# Side-chain choices for an antibody against a Rhodococcus cupin

How does an antibody grip a surface that offers so little to a greasy side chain? The site on this cupin domain-containing protein from Rhodococcus is largely loops and strands, where acids, arginines and small hydroxyl-bearing residues surround a few nonpolar patches. Covering those polar groups displaces their water, a cost that a binder must repay with hydrogen bonds and a close fit.

Target sequence: MAWSTDPAQPVSVTGDDPAPGVPSLLPAVGETRLIILTLPPDSTMAEPTFDGPGYVAEQLAHSPGLAETFEPNGMHRTPTIDYTLVLDGDVTLELDNEVTTDLHPGDLVVQNATRHAWRNRSGRTVTLAAILIGTKQEN

Starting antibody Fv: VH: EVKLLESGGGLVQPGGSLKLSCAASGFTFRIYRMNWVRQAPGKGLEWIGEILPFTDTTNYTPSLKDKFIISRDNAKNTLYLQMIKVRSEDTALYYCVRINPGDSSFPSWGQGTLVTVSA VL: QAVVTQESALTTSPGETVTLTCRSSTGAVTTGHYANWVQEKPDHLFTGLIGGTSNRVPGVPARFSGSLIGDKAALTITGAQTEDEAIYFCALVYNDLWVFGGGTKLTVL

Predicted structure:
């Protein structure tokens, strides 16, 4: 997590880095999170030598609150508005009903609490930047 | 102008250690994926590994993973390669390479620094 | 254990079109392999030409082009020049592991 704001406080410019004090990457209503995500190739996670438990433990340690929202198939939904920018590599966004969209560096996606998955069908790790804005659960 | 300048090569005994540096200028170093590549005398190119921007995640050729450590110092615009327990087979020119985002092109190469491993 | 295979040597003449190929031991080369082409000139001078299969590095002459042909990545030099005499390496990526081919020595006579 690179940055966060608290809607219960006036937004101000300080020299302090707020990220260390934030317990969850899932923003409460009106909070924001700026997150840098790396996605290994999908085929990396399918290898027999892939350490699934170690990967899950790393995700829970580095993405608390957010990692818990994921289904076993990689789909997830959060009560957030997400601005997601592709920084490096090519990625596929999967929505319900197998609807997919291919994205490239510089592409921006806005998602309003949609159920989705990020698929990396390439041979290299992809990097995304995501801004999550907490919303009410009724969306 | 993009510039990459490797240094720290030289003569080293088998089993020794050596740390190579690559000074970068002419681009925003901290946002680029950086690679090390080597070429042994009379041989082709061998990819050693990479370091990703933002997370400093590293990937290595499997046979080199426990021998070489890639790191970066974004404040100094410098890429590093720590070599440990070197063998005669590690004698090569070592190149620092910048990787373009998106297309993964290898546009900019340093001049190389020579590591010679001899008894 | 992917192996990337290139022609060991090719000969062409000034003004001719020549195509270098890059084969993967794992099957067809796709855009997800991000095929790369790098030129080595004497004194170990390396210059990137093509990345992402077909994206020319800025400043590379337009006579160099990259593509997929059949199951292989290809570098085509349209109207070869004497200064194009060099060794050309391709590289493919497999789960964050870059593998270089053995290089093709291009002679321009």
């Amino acid at each position: 997590m690179a940055w966060s704001t608290d809607p219960a406080q006036p937004v101000s410019v300080t020299g302090d880095d707020p990220a260390p004090g934030v317990p969850s990457l899932l923003p409460a209503v009106g909070e924001t999170r700026l997150i840098i995500l790396t996605l290994p190739p999908d085929s990396t996670m399918a290898e027999p030598t892939f350490d699934g438990p170690g990967y899950v433990a790393e995700q829970l340690a580095h993405s608390p609150g957010l990692a818990e929202t994921f289904e076993p198939n990689g789909m997830h939904r959060t009560p957030t508005i997400d601005y997601t920018l592709v920084l490096d590599g090519d990625v596929t966004l999967e929505l319900d009903n197998e609807v997919t969209t291919d994205l490239h560096p510089g592409d921006l996606v806005v998602q309003n609490a949609t159920r989705h998955a990020w698929r990396n069908r390439s041979g290299r790790t992809v990097t995304l930047a995501a801004i999550l804005i907490g919303t009410k659960q009724e969306n | 102008e993009v510039k990459l300048l490797e240094s720290g090569g030289g003569l080293v005994q088998p089993g020794g250690s050596l740390k190579l540096s690559c000074a970068a200028s002419g681009f925003t170093f901290r946002i680029y994926r950086m690679n090390w590549v080597r070429q042994a005398p009379g041989k082709g190119l061998e990819w050693i590994g990479e370091i990703l921007p933002f997370t400093d995640t590293t990937n290595y050729t499997p046979s080199l993973k426990d021998k070489f450590i890639i790191s970066r110092d974004n404040a100094k615009n410098t890429l590093y390669l720590q070599m440990i327990k070197v063998r005669s087979e590690d004698t090569a020119l070592y190149y620092c390479v910048r990787i373009n985002p998106g297309d993964s092109s290898f546009p900019s190469w340093g001049q190389g620094t020579l590591v010679t491993v001899s008894a | 254990q992917a192996v990337v295979t290139q022609e060991s040597a090719l000969t062409t003449s000034p003004g001719e079109t020549v195509t270098l190929t890059c084969r993967s031991s794992t099957g067809a080369v796709t855009t997800g392999h991000y095929a790369n082409w790098v030129q080595e000139k004497p004194d170990h001078l390396f210059t990137g030409l093509i990345g992402g299969t077909s994206n020319r590095v800025p400043g590379v002459p337009a006579r160099f082009s990259g593509s997929l042909i059949g199951d292989k990545a290809a570098l085509t030099i349209t109207g070869a020049q004497t200064e194009d005499e060099a060794i050309y390496f391709c590289a493919l990526v497999y789960n964050d592991l870059w593998v270089f081919g053995g290089g093709t020595k291009l002679t321009v006579l």

All structures here are computed, and each effect on binding comes from a calculation rather than an experiment. Numbering runs sequentially along each chain. Antibody residues are marked VH or VL, and every variant is built on and compared with the incumbent, the best design up to that point.

In the starting model, VH R33 forms a salt bridge with target D88, while CDR-H2 rests against target T38, L87 and T125. The VL loops and CDR-H3 gather around the target loop running from R121 to T125.

## VL G32→H

What happens when this CDR-L1 glycine gains an imidazole side chain?

Result: The replacement is favored by the calculation, and the variant becomes the incumbent. The glycine offers a backbone hydrogen bond to target G123. Histidine keeps it, lies against target R121 and S122, and hydrogen-bonds to the R121 backbone. The backbone of VH G102 also gains a bond to target R124. The benefit plausibly comes from covering more of the target loop without sacrificing the original link.

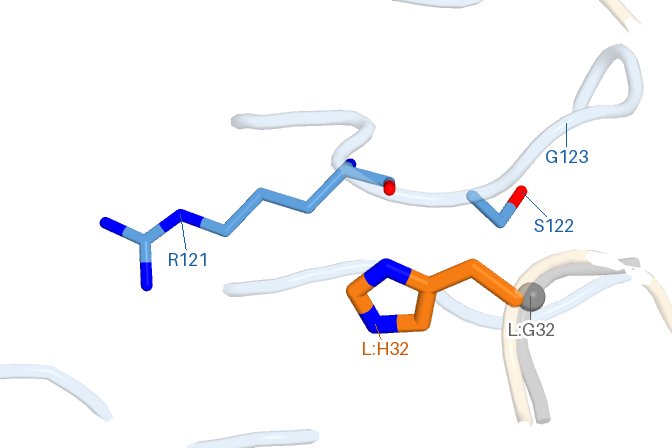
VL G32→H beside target R121, S122 and G123, with the old side chain gray, the new one orange and the target's residues blue. In every panel, a dashed line is a polar contact in that particular model; only those that persist from model to model count as bonds in the text.

## VH L52→V

How does a shorter, branched side chain fare in CDR-H2?

Result: Valine comes out behind in the prediction and is dropped. Leucine rests against target T125, whereas valine only grazes target T127, and the bond from VH G102 to target R124 disappears. Valine is still nonpolar, but it seems to lack the reach to cover T125.

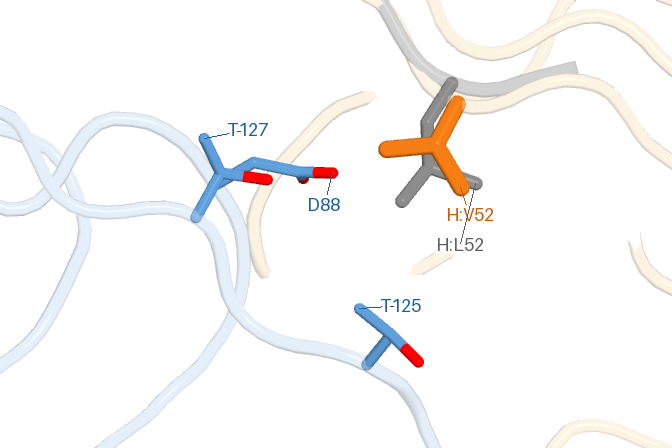
VH L52→V with target D88, T125 and T127.

## VH F54→L

What follows from trading a CDR-H2 aromatic ring for an aliphatic chain?

Result: The prediction is essentially unchanged, so phenylalanine stays. The ring contacts target L87, while leucine settles against target I36 instead. One hydrophobic contact may simply compensate for the other. The bond from VH G102 to target R124 is lost here too, at no apparent cost.

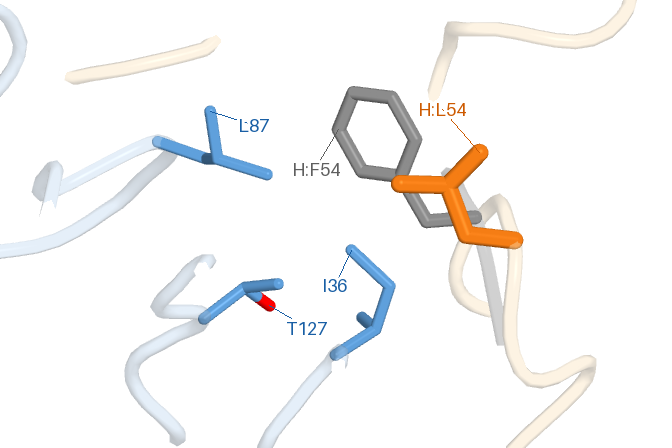
VH F54→L with target I36, L87 and T127.

## VH S104→A

What is the effect of removing a CDR-H3 hydroxyl next to target R124?

Result: Alanine is predicted to stabilize the complex and is carried forward. Serine both touches and hydrogen-bonds to target R124. Alanine keeps only the close contact, and the bond from VH G102 to that arginine goes as well. A hydrogen bond can be worth less than the cost of stripping water from its partners, so a small methyl group may suit this spot better than a hydroxyl.

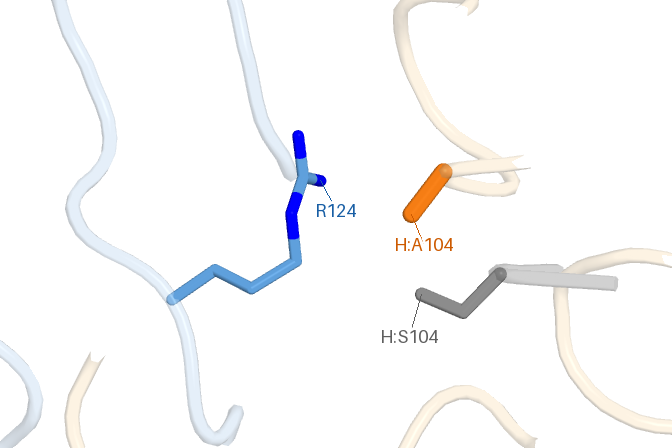
VH S104→A next to target R124.

## VH F54→L alongside VH A104

How does the same leucine behave now that the incumbent carries VH A104?

Result: Again the calculation finds little difference, and the incumbent stands. This time leucine only brushes target L87, where phenylalanine makes fuller contact, and VH P101 loses its contact with target P105. These losses do not explain the level outcome, but both backgrounds suggest that the ring is dispensable.

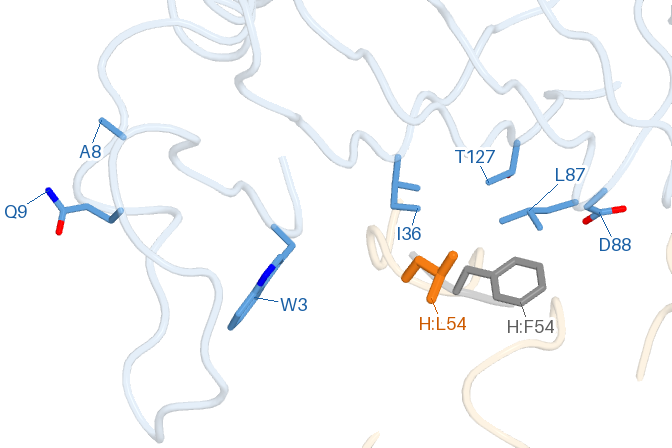
VH F54→L amid target residues including I36, L87, D88 and T127.

## VH N100→H

What does exchanging an amide for an imidazole do in CDR-H3?

Result: The variant is about level in the prediction and is not kept. Asparagine and histidine each make only glancing contact with target R124. Neither appears close enough for its chemistry to matter much.

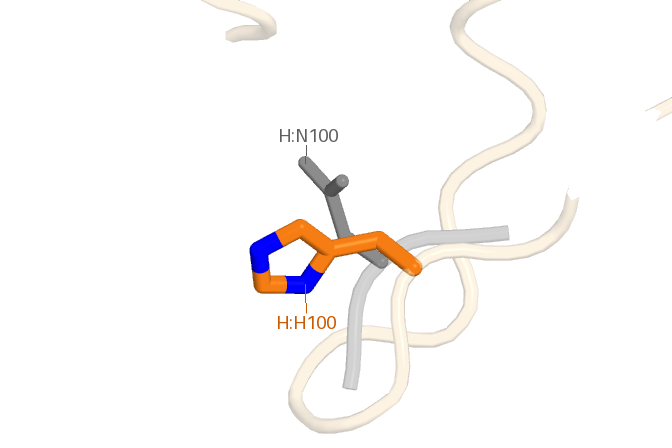
VH N100→H, with no target residue near enough to be drawn.

## VH L52→M

What if this CDR-H2 side chain becomes longer and more flexible?

Result: Methionine is neither favored nor disfavored, and leucine remains. Both lie against target T125. Elsewhere, VH F54 picks up target I36 and VH T55 lets go of target T38. VH P101 moves from target P105 to D88, which also gains a hydrogen bond from the VH G102 backbone. These shifts apparently balance. Together with the valine variant, this suggests that reaching T125 matters more than exact shape.

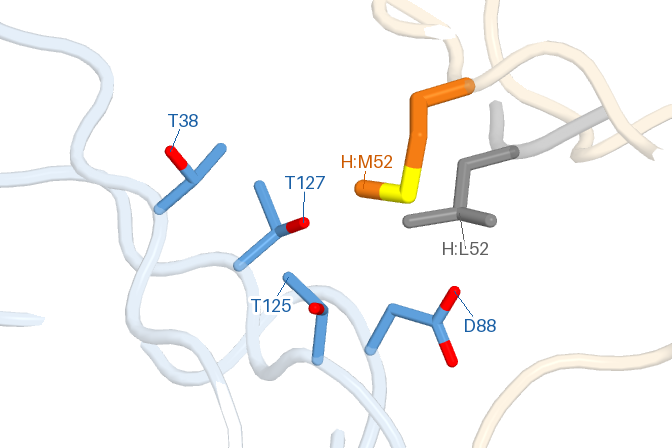
VH L52→M with target T38, D88, T125 and T127.

## VL D96→V

How does the complex respond when a CDR-L3 carboxylate becomes nonpolar?

Result: Valine is strongly disfavored by the calculation and is discarded. In the incumbent, aspartate sits against target P41, R124 and T125. It hydrogen-bonds to both the side chain and backbone of T125, and its own backbone bonds to target G123. The variant cannot be placed reliably, so its contacts are unknown. Valine's side chain cannot accept hydrogen bonds, which probably removes a key anchor.

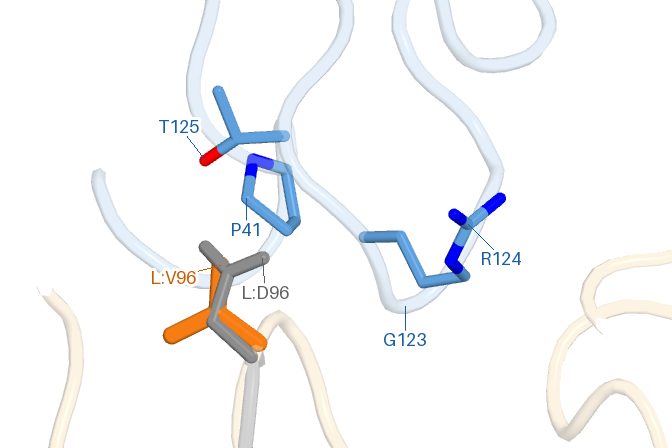
VL D96→V overlaid on the incumbent's pose, with target P41, G123, R124 and T125.

## VH R30→S

What comes of replacing a positively charged CDR-H1 residue with a small neutral one?

Result: Predicted binding hardly moves, and arginine is retained. Neither residue makes lasting contact with the target, consistent with a position outside the working interface.

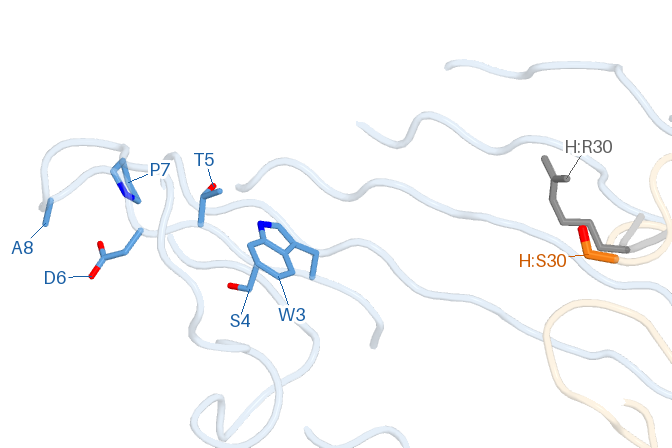
VH R30→S with the target segment from W3 to A8.

## VL D96→G

What happens if this CDR-L3 side chain is removed altogether?

Result: Glycine comes out far behind in the prediction, so aspartate stays. Once more, no dependable bound arrangement emerges. Glycine cannot supply the side-chain interactions with target T125 and may also loosen the loop. Since it adds no bulk, crowding alone cannot account for both replacements here, and the missing carboxylate is the likelier common cause.

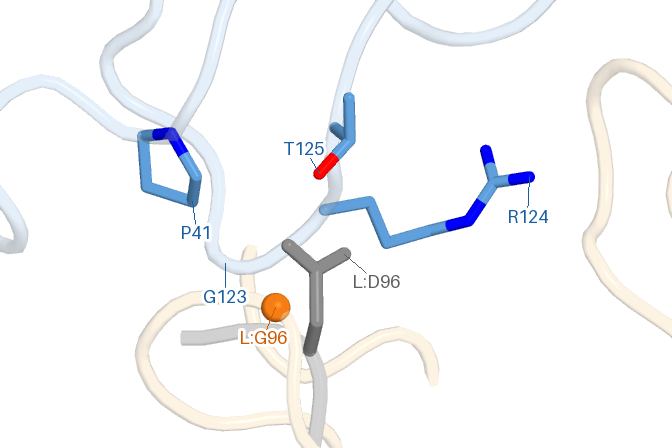
VL D96→G with target P41, G123, R124 and T125.

## VL Y34→F and VL Y94→F

How does the design fare without the hydroxyls of tyrosines in CDR-L1 and CDR-L3?

Result: The pair is predicted to destabilize the complex and is not adopted. VL F34 still lies against target S122 and R124, but lacks the tyrosine's hydrogen bond to target D90. At VL 94, either ring merely skims target G123. The lost bond to D90 is the natural suspect, although neither replacement is tested alone.

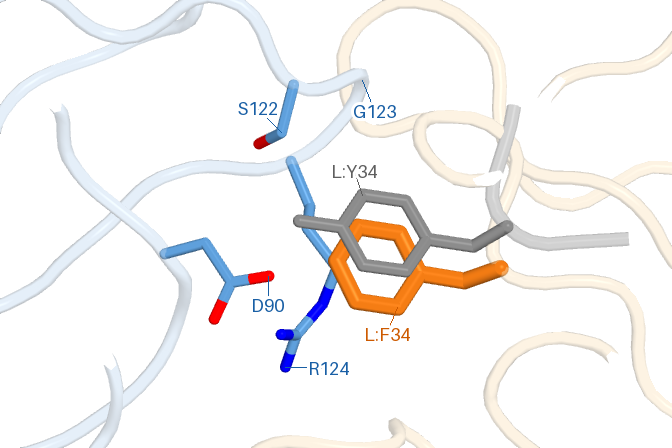
VL Y34→F with target D90, S122, G123 and R124.

## VH G102→L and VL Y34→P

What follows from adding bulk in CDR-H3 while putting proline in CDR-L1?

Result: The calculation disfavors this variant heavily, leaving the incumbent in place. No trustworthy model of the complex is obtained. In the incumbent, VH G102 lies at the fringe of target G89, D90, P105 and R124, where leucine might crowd the site. Proline removes the VL Y34 ring and its bond to target D90, and it constrains the backbone. Either replacement, or both, could be responsible.

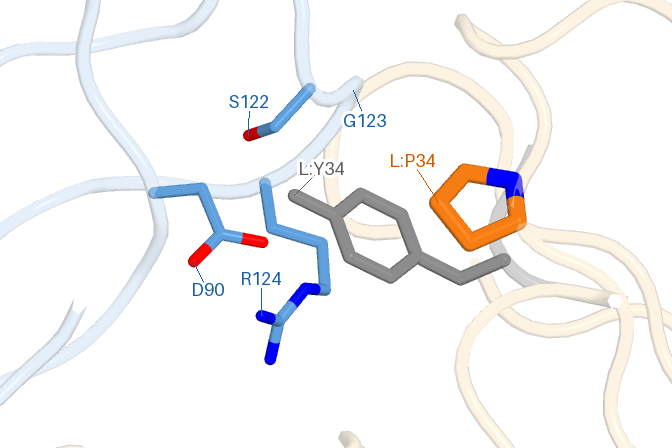
VL Y34→P with target D90, S122, G123 and R124.

## VH P53→I

What does isoleucine do in place of a CDR-H2 proline?

Result: Isoleucine comes out ahead in the prediction and joins the incumbent. Proline scarcely reaches target D88, while isoleucine fits against both D88 and T127. VH P101 also gains contact with D88. The branched side chain likely fills unused space over the target's strands, though freeing the backbone from proline's ring may contribute.

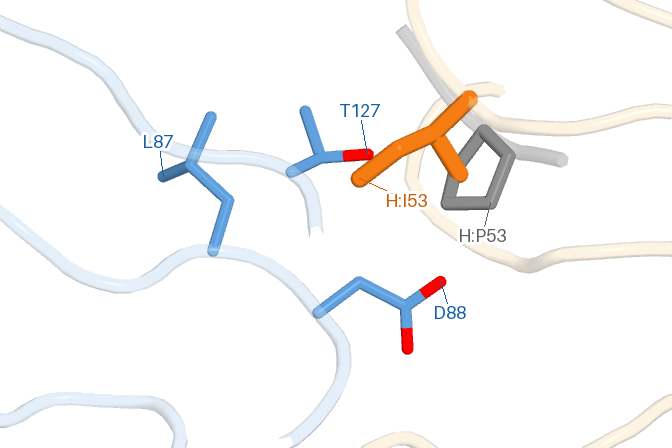
VH P53→I with target L87, D88 and T127.

## VL H32→G and VL V93→S

What is the effect of restoring the CDR-L1 glycine while making a CDR-L3 valine polar?

Result: A large destabilization is predicted, and neither replacement is kept. Glycine preserves the backbone bond to target G123 but gives up histidine's contacts with R121 and S122. Serine stays against target R124 and swaps valine's snug contact with G123 for a hydrogen bond to its backbone. VL N95 gains contact with target P41. Thinner coverage of the target loop may outweigh these additions. The earlier preference for histidine over glycine fits that reading, but the cost of serine is not isolated.

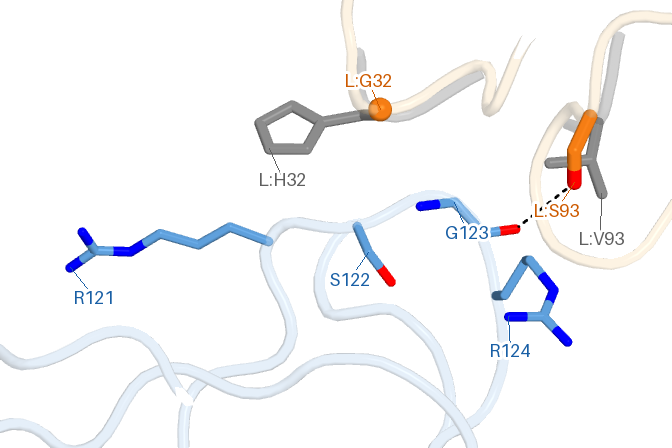
VL H32→G and VL V93→S with target R121, S122, G123 and R124.

## VL H32→S and VL Y94→K

How does serine in CDR-L1 perform when paired with lysine in CDR-L3?

Result: The combination is favored by the calculation, and both replacements pass into the incumbent. Serine gives up histidine's interactions with target R121 but keeps the contact with S122 and the backbone bond to G123. Lysine, like the tyrosine before it, only grazes target G123. Next door, VL N95 gains hydrogen bonds to the side chain and backbone of target T44, which could reflect a better-seated CDR-L3. Neither replacement can be credited alone, but contact with R121 appears optional in this setting.

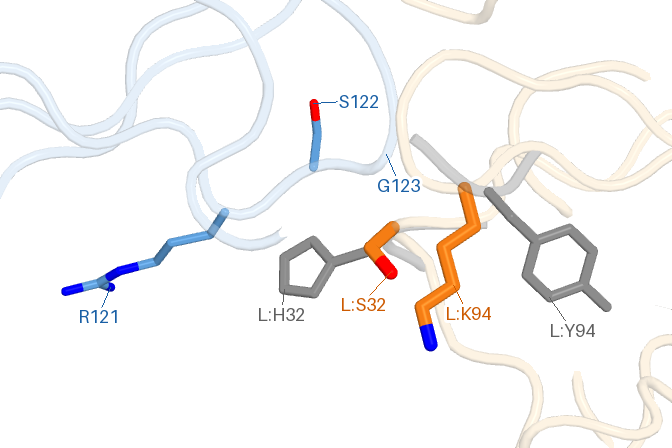
VL H32→S and VL Y94→K with target R121, S122 and G123.

## VH G102→Q

What happens when the CDR-H3 glycine acquires a long, polar side chain?

Result: The prediction shows no real change, so glycine stays. Glycine lightly touches target D88, G89, D90, P105 and R124, whereas glutamine brushes only P105. Target R124 gains contact with VH R33 and a bond to the VH P101 backbone, but loses contact with VL V93. VH P101 also leaves target P105. The interface seems to accommodate a side chain here by rearranging, without net benefit.

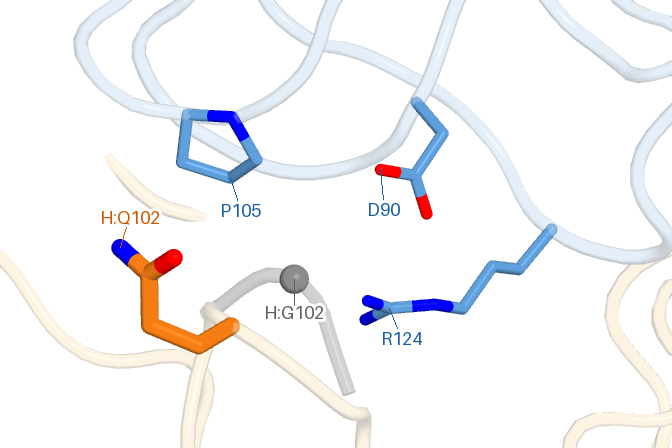
VH G102→Q with target D90, P105 and R124.

## VH A104→L

How does a larger nonpolar side chain fare at this CDR-H3 position?

Result: Leucine falls far behind in the prediction, and alanine is retained. Both contact target R124, but with leucine, VH P101 loses its hold on target P105. That modest change does not fully explain so large a penalty. The space may be too tight for leucine, forcing CDR-H3 to shift.

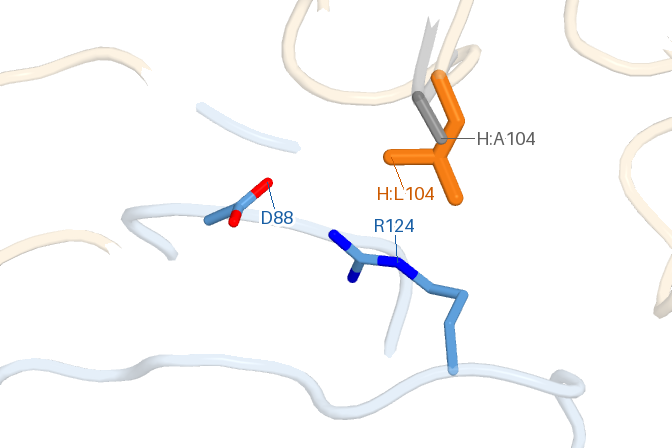
VH A104→L with target D88 and R124.

## What does this target want from a binder?

The best design overall carries VH P53→I, VH S104→A, VL G32→S and VL Y94→K. It comes out far ahead of the start in the prediction, and its modelled interface is of moderate confidence.

Final antibody Fv: VH: EVKLLESGGGLVQPGGSLKLSCAASGFTFRIYRMNWVRQAPGKGLEWIGEILIFTDTTNYTPSLKDKFIISRDNAKNTLYLQMIKVRSEDTALYYCVRINPGDASFPSWGQGTLVTVSA VL: QAVVTQESALTTSPGETVTLTCRSSTGAVTTSHYANWVQEKPDHLFTGLIGGTSNRVPGVPARFSGSLIGDKAALTITGAQTEDEAIYFCALVKNDLWVFGGGTKLTVL

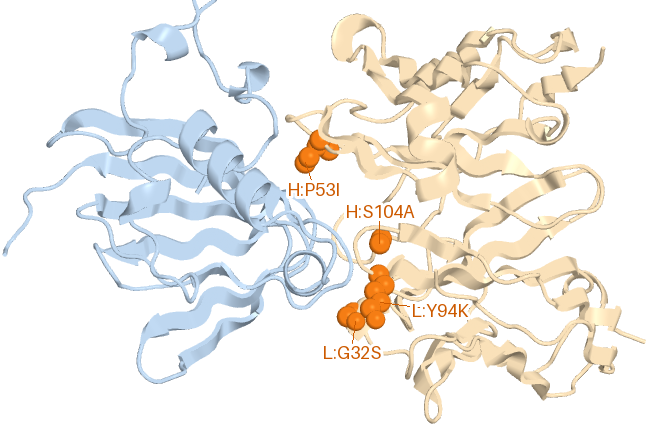
The whole final complex, with the target pale blue, the binder pale orange and the side chains that differ from the start as orange spheres.

The predictions favor a close, largely polar grip on the target loop from S122 to T125. Aspartate at VL 96 is the clearest requirement, bonding to target T125. Tyrosine at VL 34, bonded to target D90, and valine at VL 93, against target G123 and R124, look worth keeping, though the evidence comes from paired replacements. VL 32 appears to want a side chain that reaches target S122, either histidine or serine, the latter tested only with VL K94. VL N95 bonds to target S43, T44 and E47, and VH R33 pairs with target D88, but neither is varied.

On the VH side, the calculation favors nonpolar side chains of suitable size: alanine at VH 104 against target R124, isoleucine at VH 53 over target L87, D88 and T127, and leucine or methionine at VH 52 to reach target T125. VH 54 accepts phenylalanine or leucine, while VH R30→S, N100→H and G102→Q make little difference.

The predictions argue against losing the VL 96 carboxylate, shortening VH 52 to valine or enlarging VH 104 to leucine. They also disfavor the pairs tried that remove the VL Y34 hydroxyl or leave VL 32 and 93 as glycine and serine.